The starting design is a nanobody modelled against a RelE family toxin from a type II toxin-antitoxin system of Mycobacteriales.

Target sequence: MGLAPDDPRYKIEYERSALAELKRVEPVSQRKAIADAIRDLRFEPRPDGCTKLSGRSGYRIRIGGYRVIYLIDDQADVVTVTMVGNRGAIYKRRN

Starting nanobody: QVQLVESGGGSVQAGGSLRLSCAASGSISRILSMGWYRQAPGKQRELVAAILATGRKIYADFVKGRFTISRDNAKNTVYLQMNSLKPEDTAVYYCKAIEDPGEFSDEYYVYWGQGTQVTVSS

Here is the predicted structure of the unmutated complex.
């Protein structure tokens, strides 16, 4: 079954820590850029430039110096954002 | 309540150009996408172009580089520059906007304009 190309298929959910990380991003323009990139995942969760994570489930996209880590559930049509952070923060995480 | 107002339609000779505008009256604070559909008599409404929250653009295959969508984020206004127009581009063009109602909703709201006529003569 095909949706119209501009209809959002997926909903976005956030893990509590990822939402907190997003809300702390400064400046507002950077936070907006990250939020917009997450919203676009509603239409295509595997955009050009996304990276599938090695050795685990999940995907990463880059927005400037920030990374967003997320999971895709194609059966439930849900994208779950699990981490928002700069390159250093992502490097230290232990999923 | 949000209304979409299209302008810029009209009649032109084949090979000509038109620029459509669509302004959202009211507040669409969480726009997921804005764009254009068209409907010729006896045909189904079809996507022409859309622009997503990041500015990523989607074009129908029939556009073939002839049309360009753009957006003024400050005004919640989207534009469609239509060049190299052909008689088969004759249709009513409708603006569409999709709004995200909030972070905790799995719904989205769709808004349509009333349409603007584009007529391309041989």
């Amino acid at each position: 079954m095909g949706l119209a190309p501009d209809d959002p298929r997926y909903k976005i959910e956030y893990e509590r820590s990822a939402l907190a990380e997003l809300k702390r991003v400064e400046p507002v323009s950077q936070r907006k850029a990250i939020a917009d990139a997450i919203r676009d995942l509603r239409f295509e969760p595997r955009p050009d430039g996304c990276t599938k994570l090695s050795g685990r489930s999940g995907y990463r996209i880059r927005i400037g110096g920030y990374r967003v880590i997320y999971l895709i559930d194609d059966q439930a049509d849900v994208v779950t954002v699990t981490m928002v952070g700069n390159r250093g923060a992502i490097y230290k995480r232990r999923n | 309540q949000v209304q979409l107002v299209e302008s810029g339609g009209g009649s032109v000779q084949a090979g000509g150009s038109l620029r459509l505008s669509c302004a959202a009256s009211g507040s669409i604070s969480r726009i997921l996408s804005m764009g254009w559909y068209r409907q010729a008599p006896g045909k189904q409404r079809e996507l022409v172009a859309a622009i997503l929250a990041t500015g990523r653009k989607i074009y129908a295959d029939f556009v073939k580089g002839r049309f360009t969508i753009s957006r003024d984020n400050a005004k919640n206004t989207v534009y469609l520059q239509m060049n190299s127009l052909k008689p088969e581009d004759t249709a009513v063009y409708y603006c569409k906007a999709i709004e995200d109602p909030g972070e905790f909703s799995d719904e989205y709201y769709v808004y349509w304009g009333q349409g603007t006529q584009v007529t391309v003569s041989s």

Numbering runs sequentially along each chain, not by an antibody scheme. All structures and binding effects here are computed, and none is measured.

The binder's CDR1 (R30, L32) and CDR2 (L52, A53, T54) lie against a target helix spanning D36 to F43. Binder residues Y37, L47, I58, K96, I98 and Y108 meet the target's P5 to P8 loop, and D106 in CDR3 forms a salt bridge with the target's K11. Substitutions below are always in the binder, and the residues they contact are the target's.

The first variant changes D to L at position 100, which grazes R39 and R42, and D to W at position 106, the partner of K11. Against the starting design, the pair is predicted to give a better binder, and it becomes the working design. L100 packs on R42, W106 lies against K11 and E13, and the binder's S105 gains a backbone hydrogen bond to R42. Added nonpolar contact may outweigh the lost salt bridge, though neither substitution is tested alone.

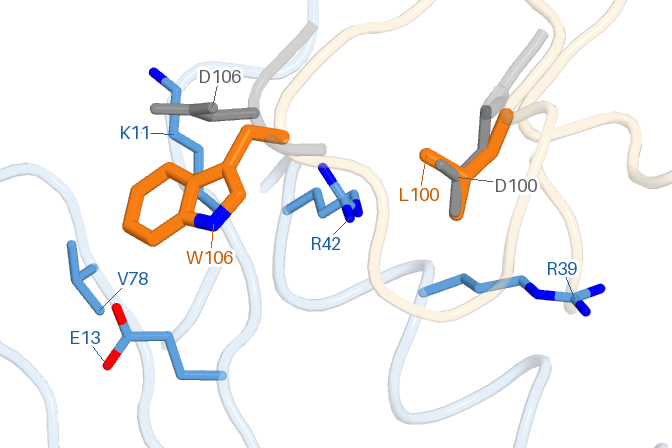
D to W at 106 and D to L at 100 near target K11, E13, R39 and R42, with old side chains gray, new ones orange and target residues blue. The close-ups each come from a single predicted structure, whose polar contacts are dashed; the text counts only contacts that most of the models share.

Next come T to S at position 54 and E to P at position 103. T54 packs on D36, A37 and D40 and hydrogen-bonds to D40, while E103 forms a salt bridge with R39. The complex appears less stable than with the working design. S54 keeps the hydrogen bonds but packs only on D36, and P103 makes no lasting contact. Either loss could be responsible.

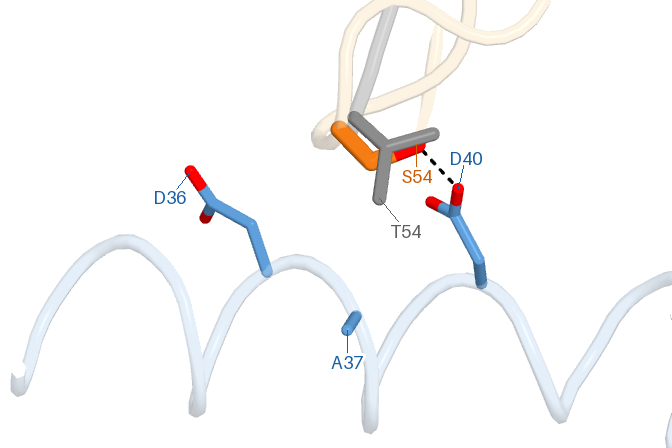
T to S at 54, with target D36, A37 and D40.

Another variant takes T to Y at position 54, beside D40, and Y to Q at position 108, which rests on P8. Together they appear to impair binding severely, and no reliable pose emerges. Tyrosine may be too large to fit against the helix, and glutamine lacks a ring to lay on the proline.

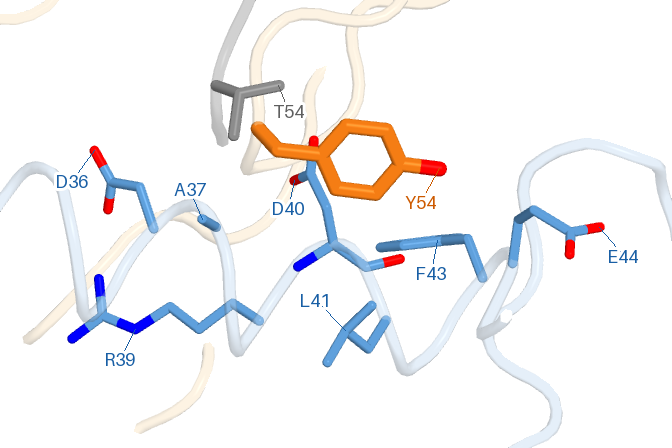
T to Y at 54, laid onto the earlier pose, with target D36, A37, D40 and F43.

Three substitutions follow: S to D at position 29, which has no stable contact, E to P at position 103, the partner of R39, and W to N at position 106, which lies on K11 and E13. The modelled complex shows impaired binding. D29 stays clear of the target, and P103 only brushes Y14 and A35. N106 packs on K11 and hydrogen-bonds to R42 and the I12 backbone, but the binder's A53 loses its hold on D36 and D40. That and the missing salt bridge may outweigh the new bonds.

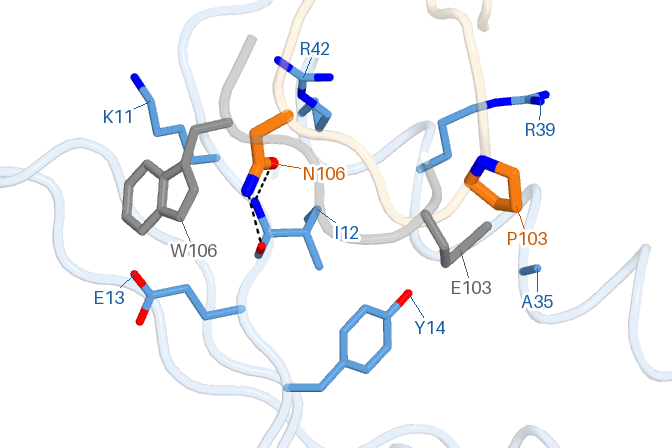
W to N at 106 and E to P at 103, with target K11, I12, Y14, R39 and R42.

The next variant has L to I at position 52, which packs on D40 and F43, and F to G at position 104, which packs on Y14 and L19. It is predicted to be a much poorer binder, and its placement is uncertain. Removing an aromatic ring from a hydrophobic patch is the more obvious cost, although isoleucine's different branching could also matter.

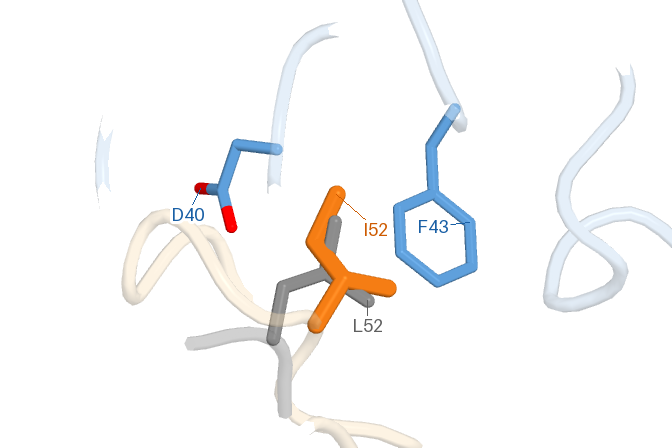
L to I at 52, laid onto the earlier pose, with target D40 and F43.

In CDR3, S to G at position 105 and W to N at position 106 come with Y to E at position 109. The S105 backbone bonds to R42, W106 lies on K11 and E13, and Y109 has no regular partner. The complex appears more stable, and all three enter the working design. G105 keeps the backbone bond, N106 packs on K11 and hydrogen-bonds to R42 and the I12 backbone, and E109 stays off the target. Since N106 also occurs in an earlier, poorer variant, context seems to matter: here E103 is retained, and glycine may help the loop settle.

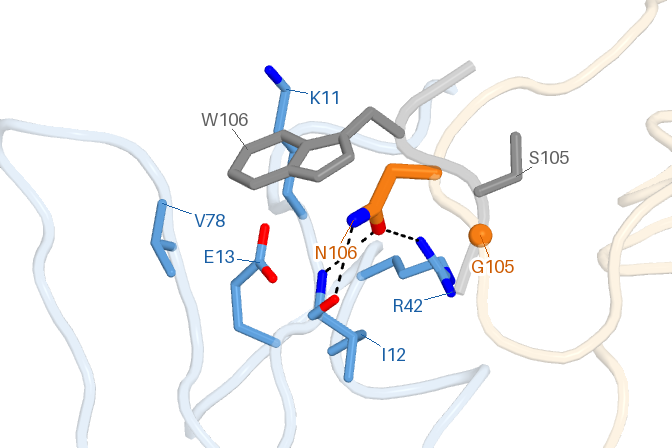
W to N at 106 and S to G at 105, with target K11, I12, E13 and R42.

On this new background, T to S at position 54 is again paired with E to P at position 103, altering the residues that face D40 and R39. The pair appears to impair binding. S54 still bonds to D40 but gives up packing on A37 and D40, while P103 trades a salt bridge for a glancing contact with R39. The two possible causes remain entangled.

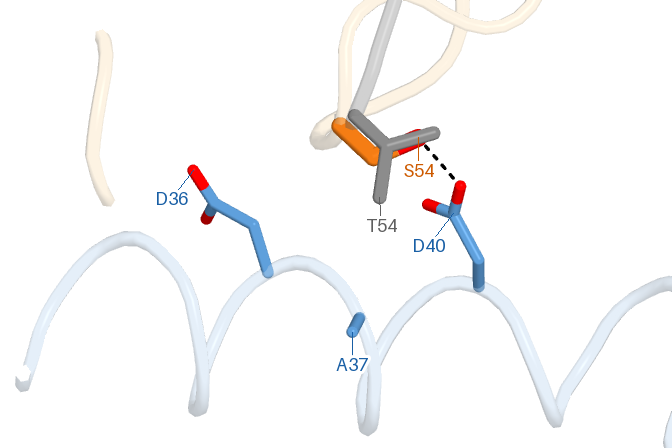
T to S at 54 beside target D36, A37 and D40.

L to A at position 32 alters a side chain lying across R39, R42 and F43, and G to S at position 105 restores the original residue at the backbone bond to R42. The modelled complex shows greatly impaired binding. A32 reaches only F43, and S105 hardly meets R42. Serine supported that bond in an earlier design, so the shortened side chain at 32 may be the larger problem.

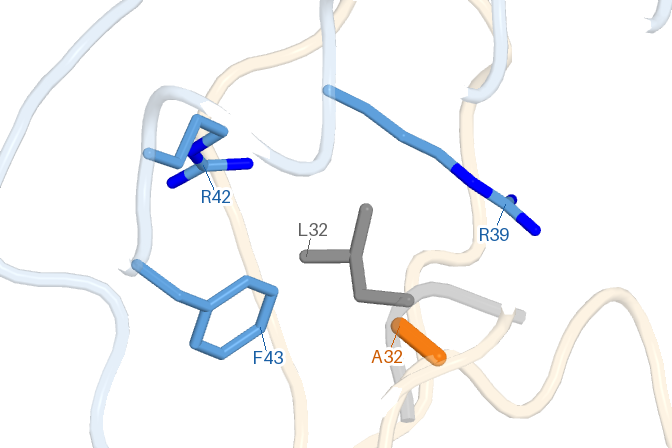
L to A at 32, with target R39, R42 and F43.

The following variant changes K to G at position 96, which forms salt bridges with D6 and D7, and Y to A at position 108, which sits on P8. It is predicted to bind far less well and cannot be placed with confidence. Both substitutions strip side chains from the same target loop, probably costing charge pairing and packing at once.

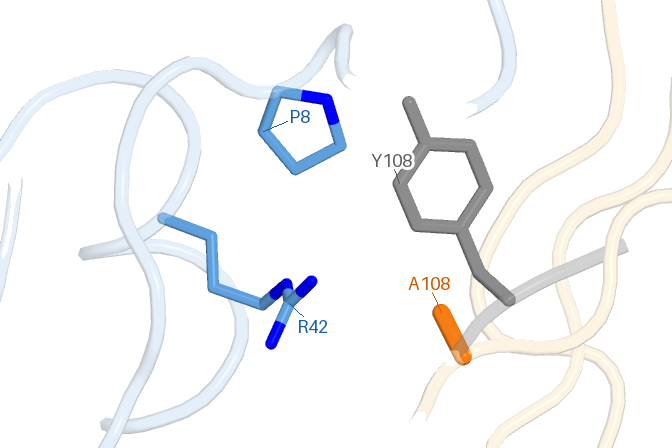
Y to A at 108, with target P8 and R42.

Charges are then introduced by L to E at position 32, over R39, R42 and F43, and A to K at position 53, which packs on D36 and R39 and bonds to D40 through its backbone. The complex appears less stable. E32 forms a salt bridge with R39 and still touches F43, but sits near the like charges of D36 and D40. K53 finds no steady partner, and neighbouring CDR2 residues lose packing. On a helix of mixed charge, close fit seems to matter more than an added ion pair.

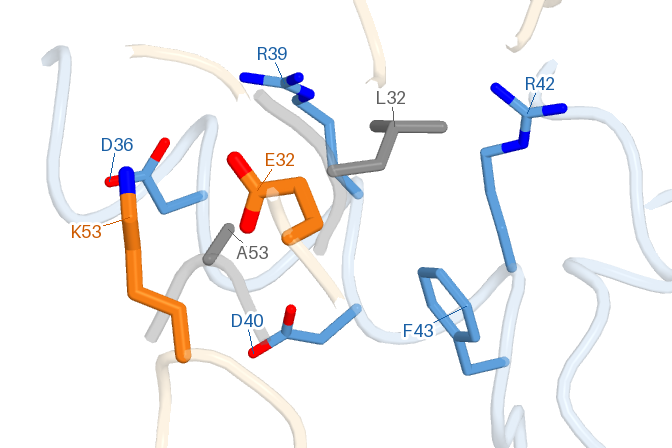
L to E at 32 and A to K at 53, with target D36, R39, D40, R42 and F43.

In CDR2, L to N at position 52 replaces the residue on D40 and F43, and T to H at position 54 replaces the hydroxyl beside D40. These appear to impair binding sharply, leaving no dependable pose. Asparagine is likely a poor partner for the F43 ring, and histidine may crowd the helix.

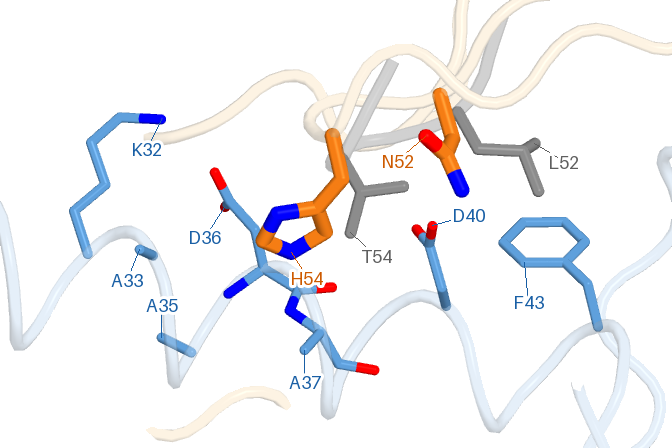
T to H at 54 and L to N at 52, laid onto the earlier pose, with target D36, A37, D40 and F43.

T to S at position 54, against D36, A37 and D40, now comes with P to L at position 101, which has no persistent contact. The modelled complex shows improved binding, and both join the working design. S54 retains the hydrogen bonds to D40 and L101 stays off the target, so the contacts do not explain the gain. Serine is evidently tolerated, which points to the proline at 103 in the earlier pairings.

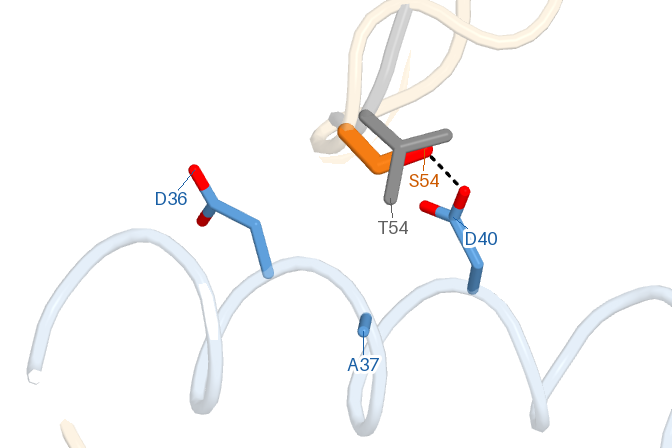
T to S at 54, shown with target D36, A37 and D40.

The next pair is S to V at position 54, which bonds to D40, and N to Y at position 106, which engages K11, I12 and R42. The variant is predicted to be a far poorer binder, with no trustworthy pose. Valine is close to threonine in size but lacks the hydroxyl for D40. Tyrosine gives up the asparagine's amide, though bulk alone is a doubtful explanation because tryptophan was accommodated at 106.

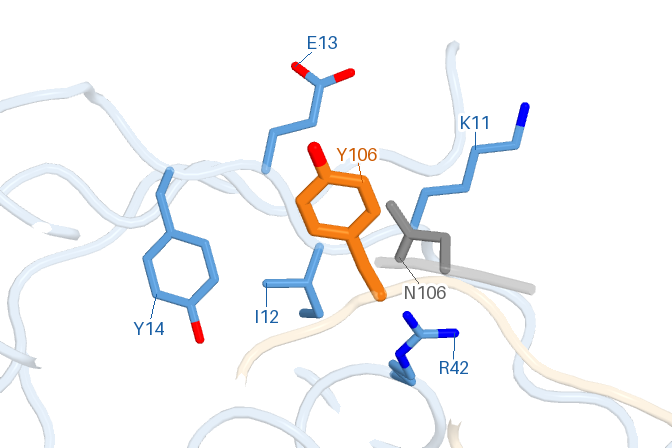
N to Y at 106, with target K11, I12, E13 and R42.

R to K at position 56, which only skims D40, is combined with N to D at position 106, the hydrogen-bond partner of I12 and R42. The complex appears much less stable. K56 still skims D40. D106 keeps its K11 and I12 contacts, but a salt bridge replaces the packing and hydrogen bonds on R42. A neutral amide may suit this site better than a charge that is costly to desolvate, although the change at 56 could contribute.

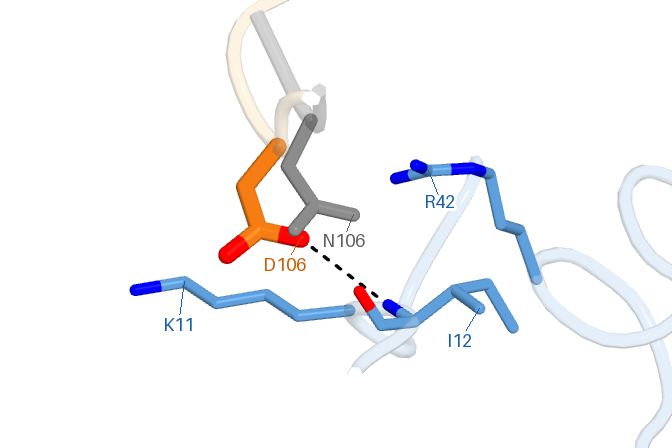
N to D at 106, with target K11, I12 and R42.

S to D at position 29 and E to D at position 107, neither in steady contact, accompany E to P at position 103, whose backbone now bonds to R39. The set appears to impair binding. Neither aspartate engages the target, and P103 only grazes R39. Every variant with this proline is predicted to be poorer, perhaps because it restricts the loop and loses R39, though it is never tested alone.

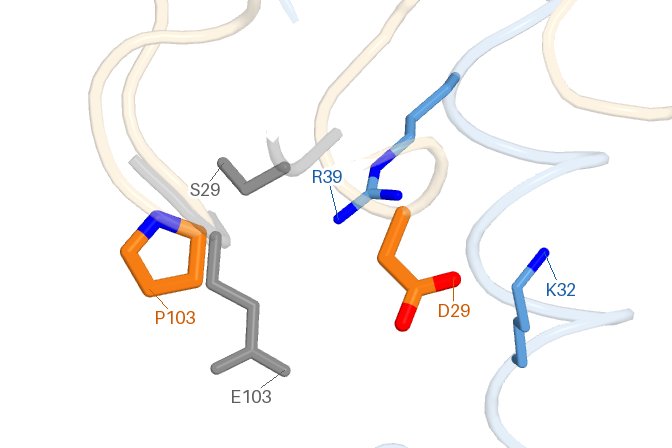
E to P at 103 and S to D at 29, with target K32 and R39.

In CDR1, I to L at position 28 and S to D at position 29, both away from the target, come with R to N at position 30, which packs on R39 despite their like charge. The modelled complex shows essentially unchanged binding, and the working design stays as it is. N30 packs on R39 and hydrogen-bonds to it, while L28 and D29 remain unengaged. The repulsion may have cost little to begin with.

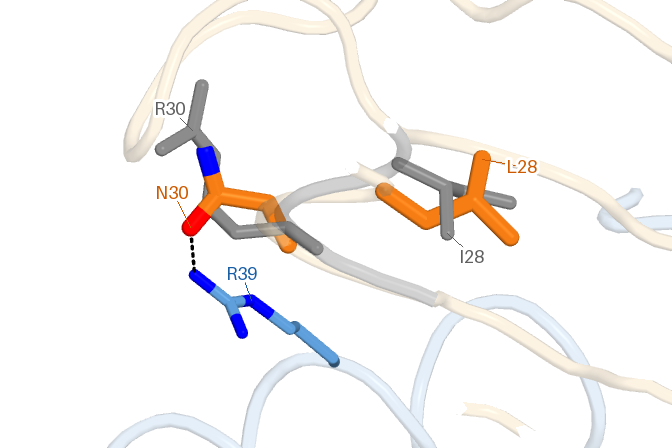
R to N at 30 and I to L at 28, with target R39.

A to R at position 53 and S to H at position 54, both touching D36 and D40, are joined by K to N at position 96, the partner of D6 and D7. The variant is predicted to be a much poorer binder, and no convincing pose is found. Larger side chains probably crowd the helix, while asparagine cannot form the lysine's salt bridges.

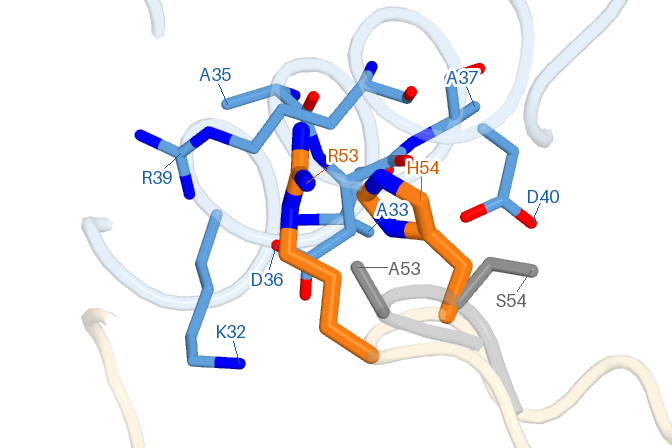
S to H at 54 and A to R at 53, laid onto the earlier pose, with target D36, A37, R39 and D40.

The best design overall is the working design, which carries S54, L100, L101, G105, N106 and E109. It has a confidently modelled interface and is predicted to bind far better than the starting nanobody.

Final sequence: QVQLVESGGGSVQAGGSLRLSCAASGSISRILSMGWYRQAPGKQRELVAAILASGRKIYADFVKGRFTISRDNAKNTVYLQMNSLKPEDTAVYYCKAIELLGEFGNEYEVYWGQGTQVTVSS

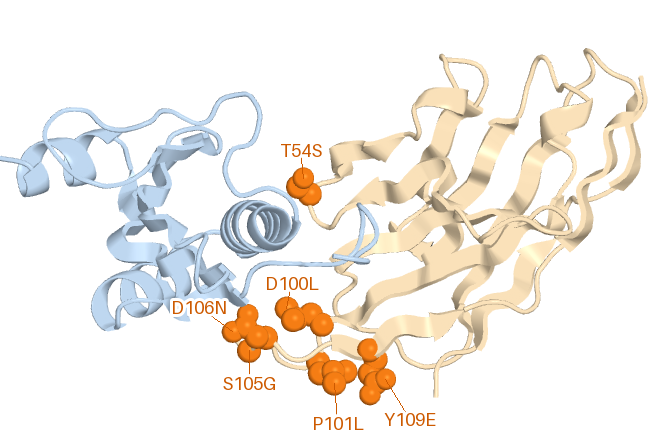
The whole final complex, with the target pale blue, the binder pale orange and side chains that differ from the start as orange spheres.

Although every variant combines substitutions, the predictions favor a consistent arrangement. Against the target's D36 to F43 helix, they favor leucines at binder positions 32 and 52, alanine at 53, and a small hydroxyl side chain at 54 to bond with D40. The target's P5 to P8 loop is best met by K96 for its aspartates and Y108 for P8. In CDR3, the predictions favor L100 and E103 beside the target's R39, F104 on the hydrophobic patch around Y14 and L19, and G105 followed by a neutral N106 linking I12 and R42. Binder positions 28 to 30 appear tolerant. The predictions disfavor bulk at 53 or 54, an acid at 32, proline at 103, exchanging N106 for aspartate or tyrosine, and trimming the side chains at 32, 96, 104 or 108.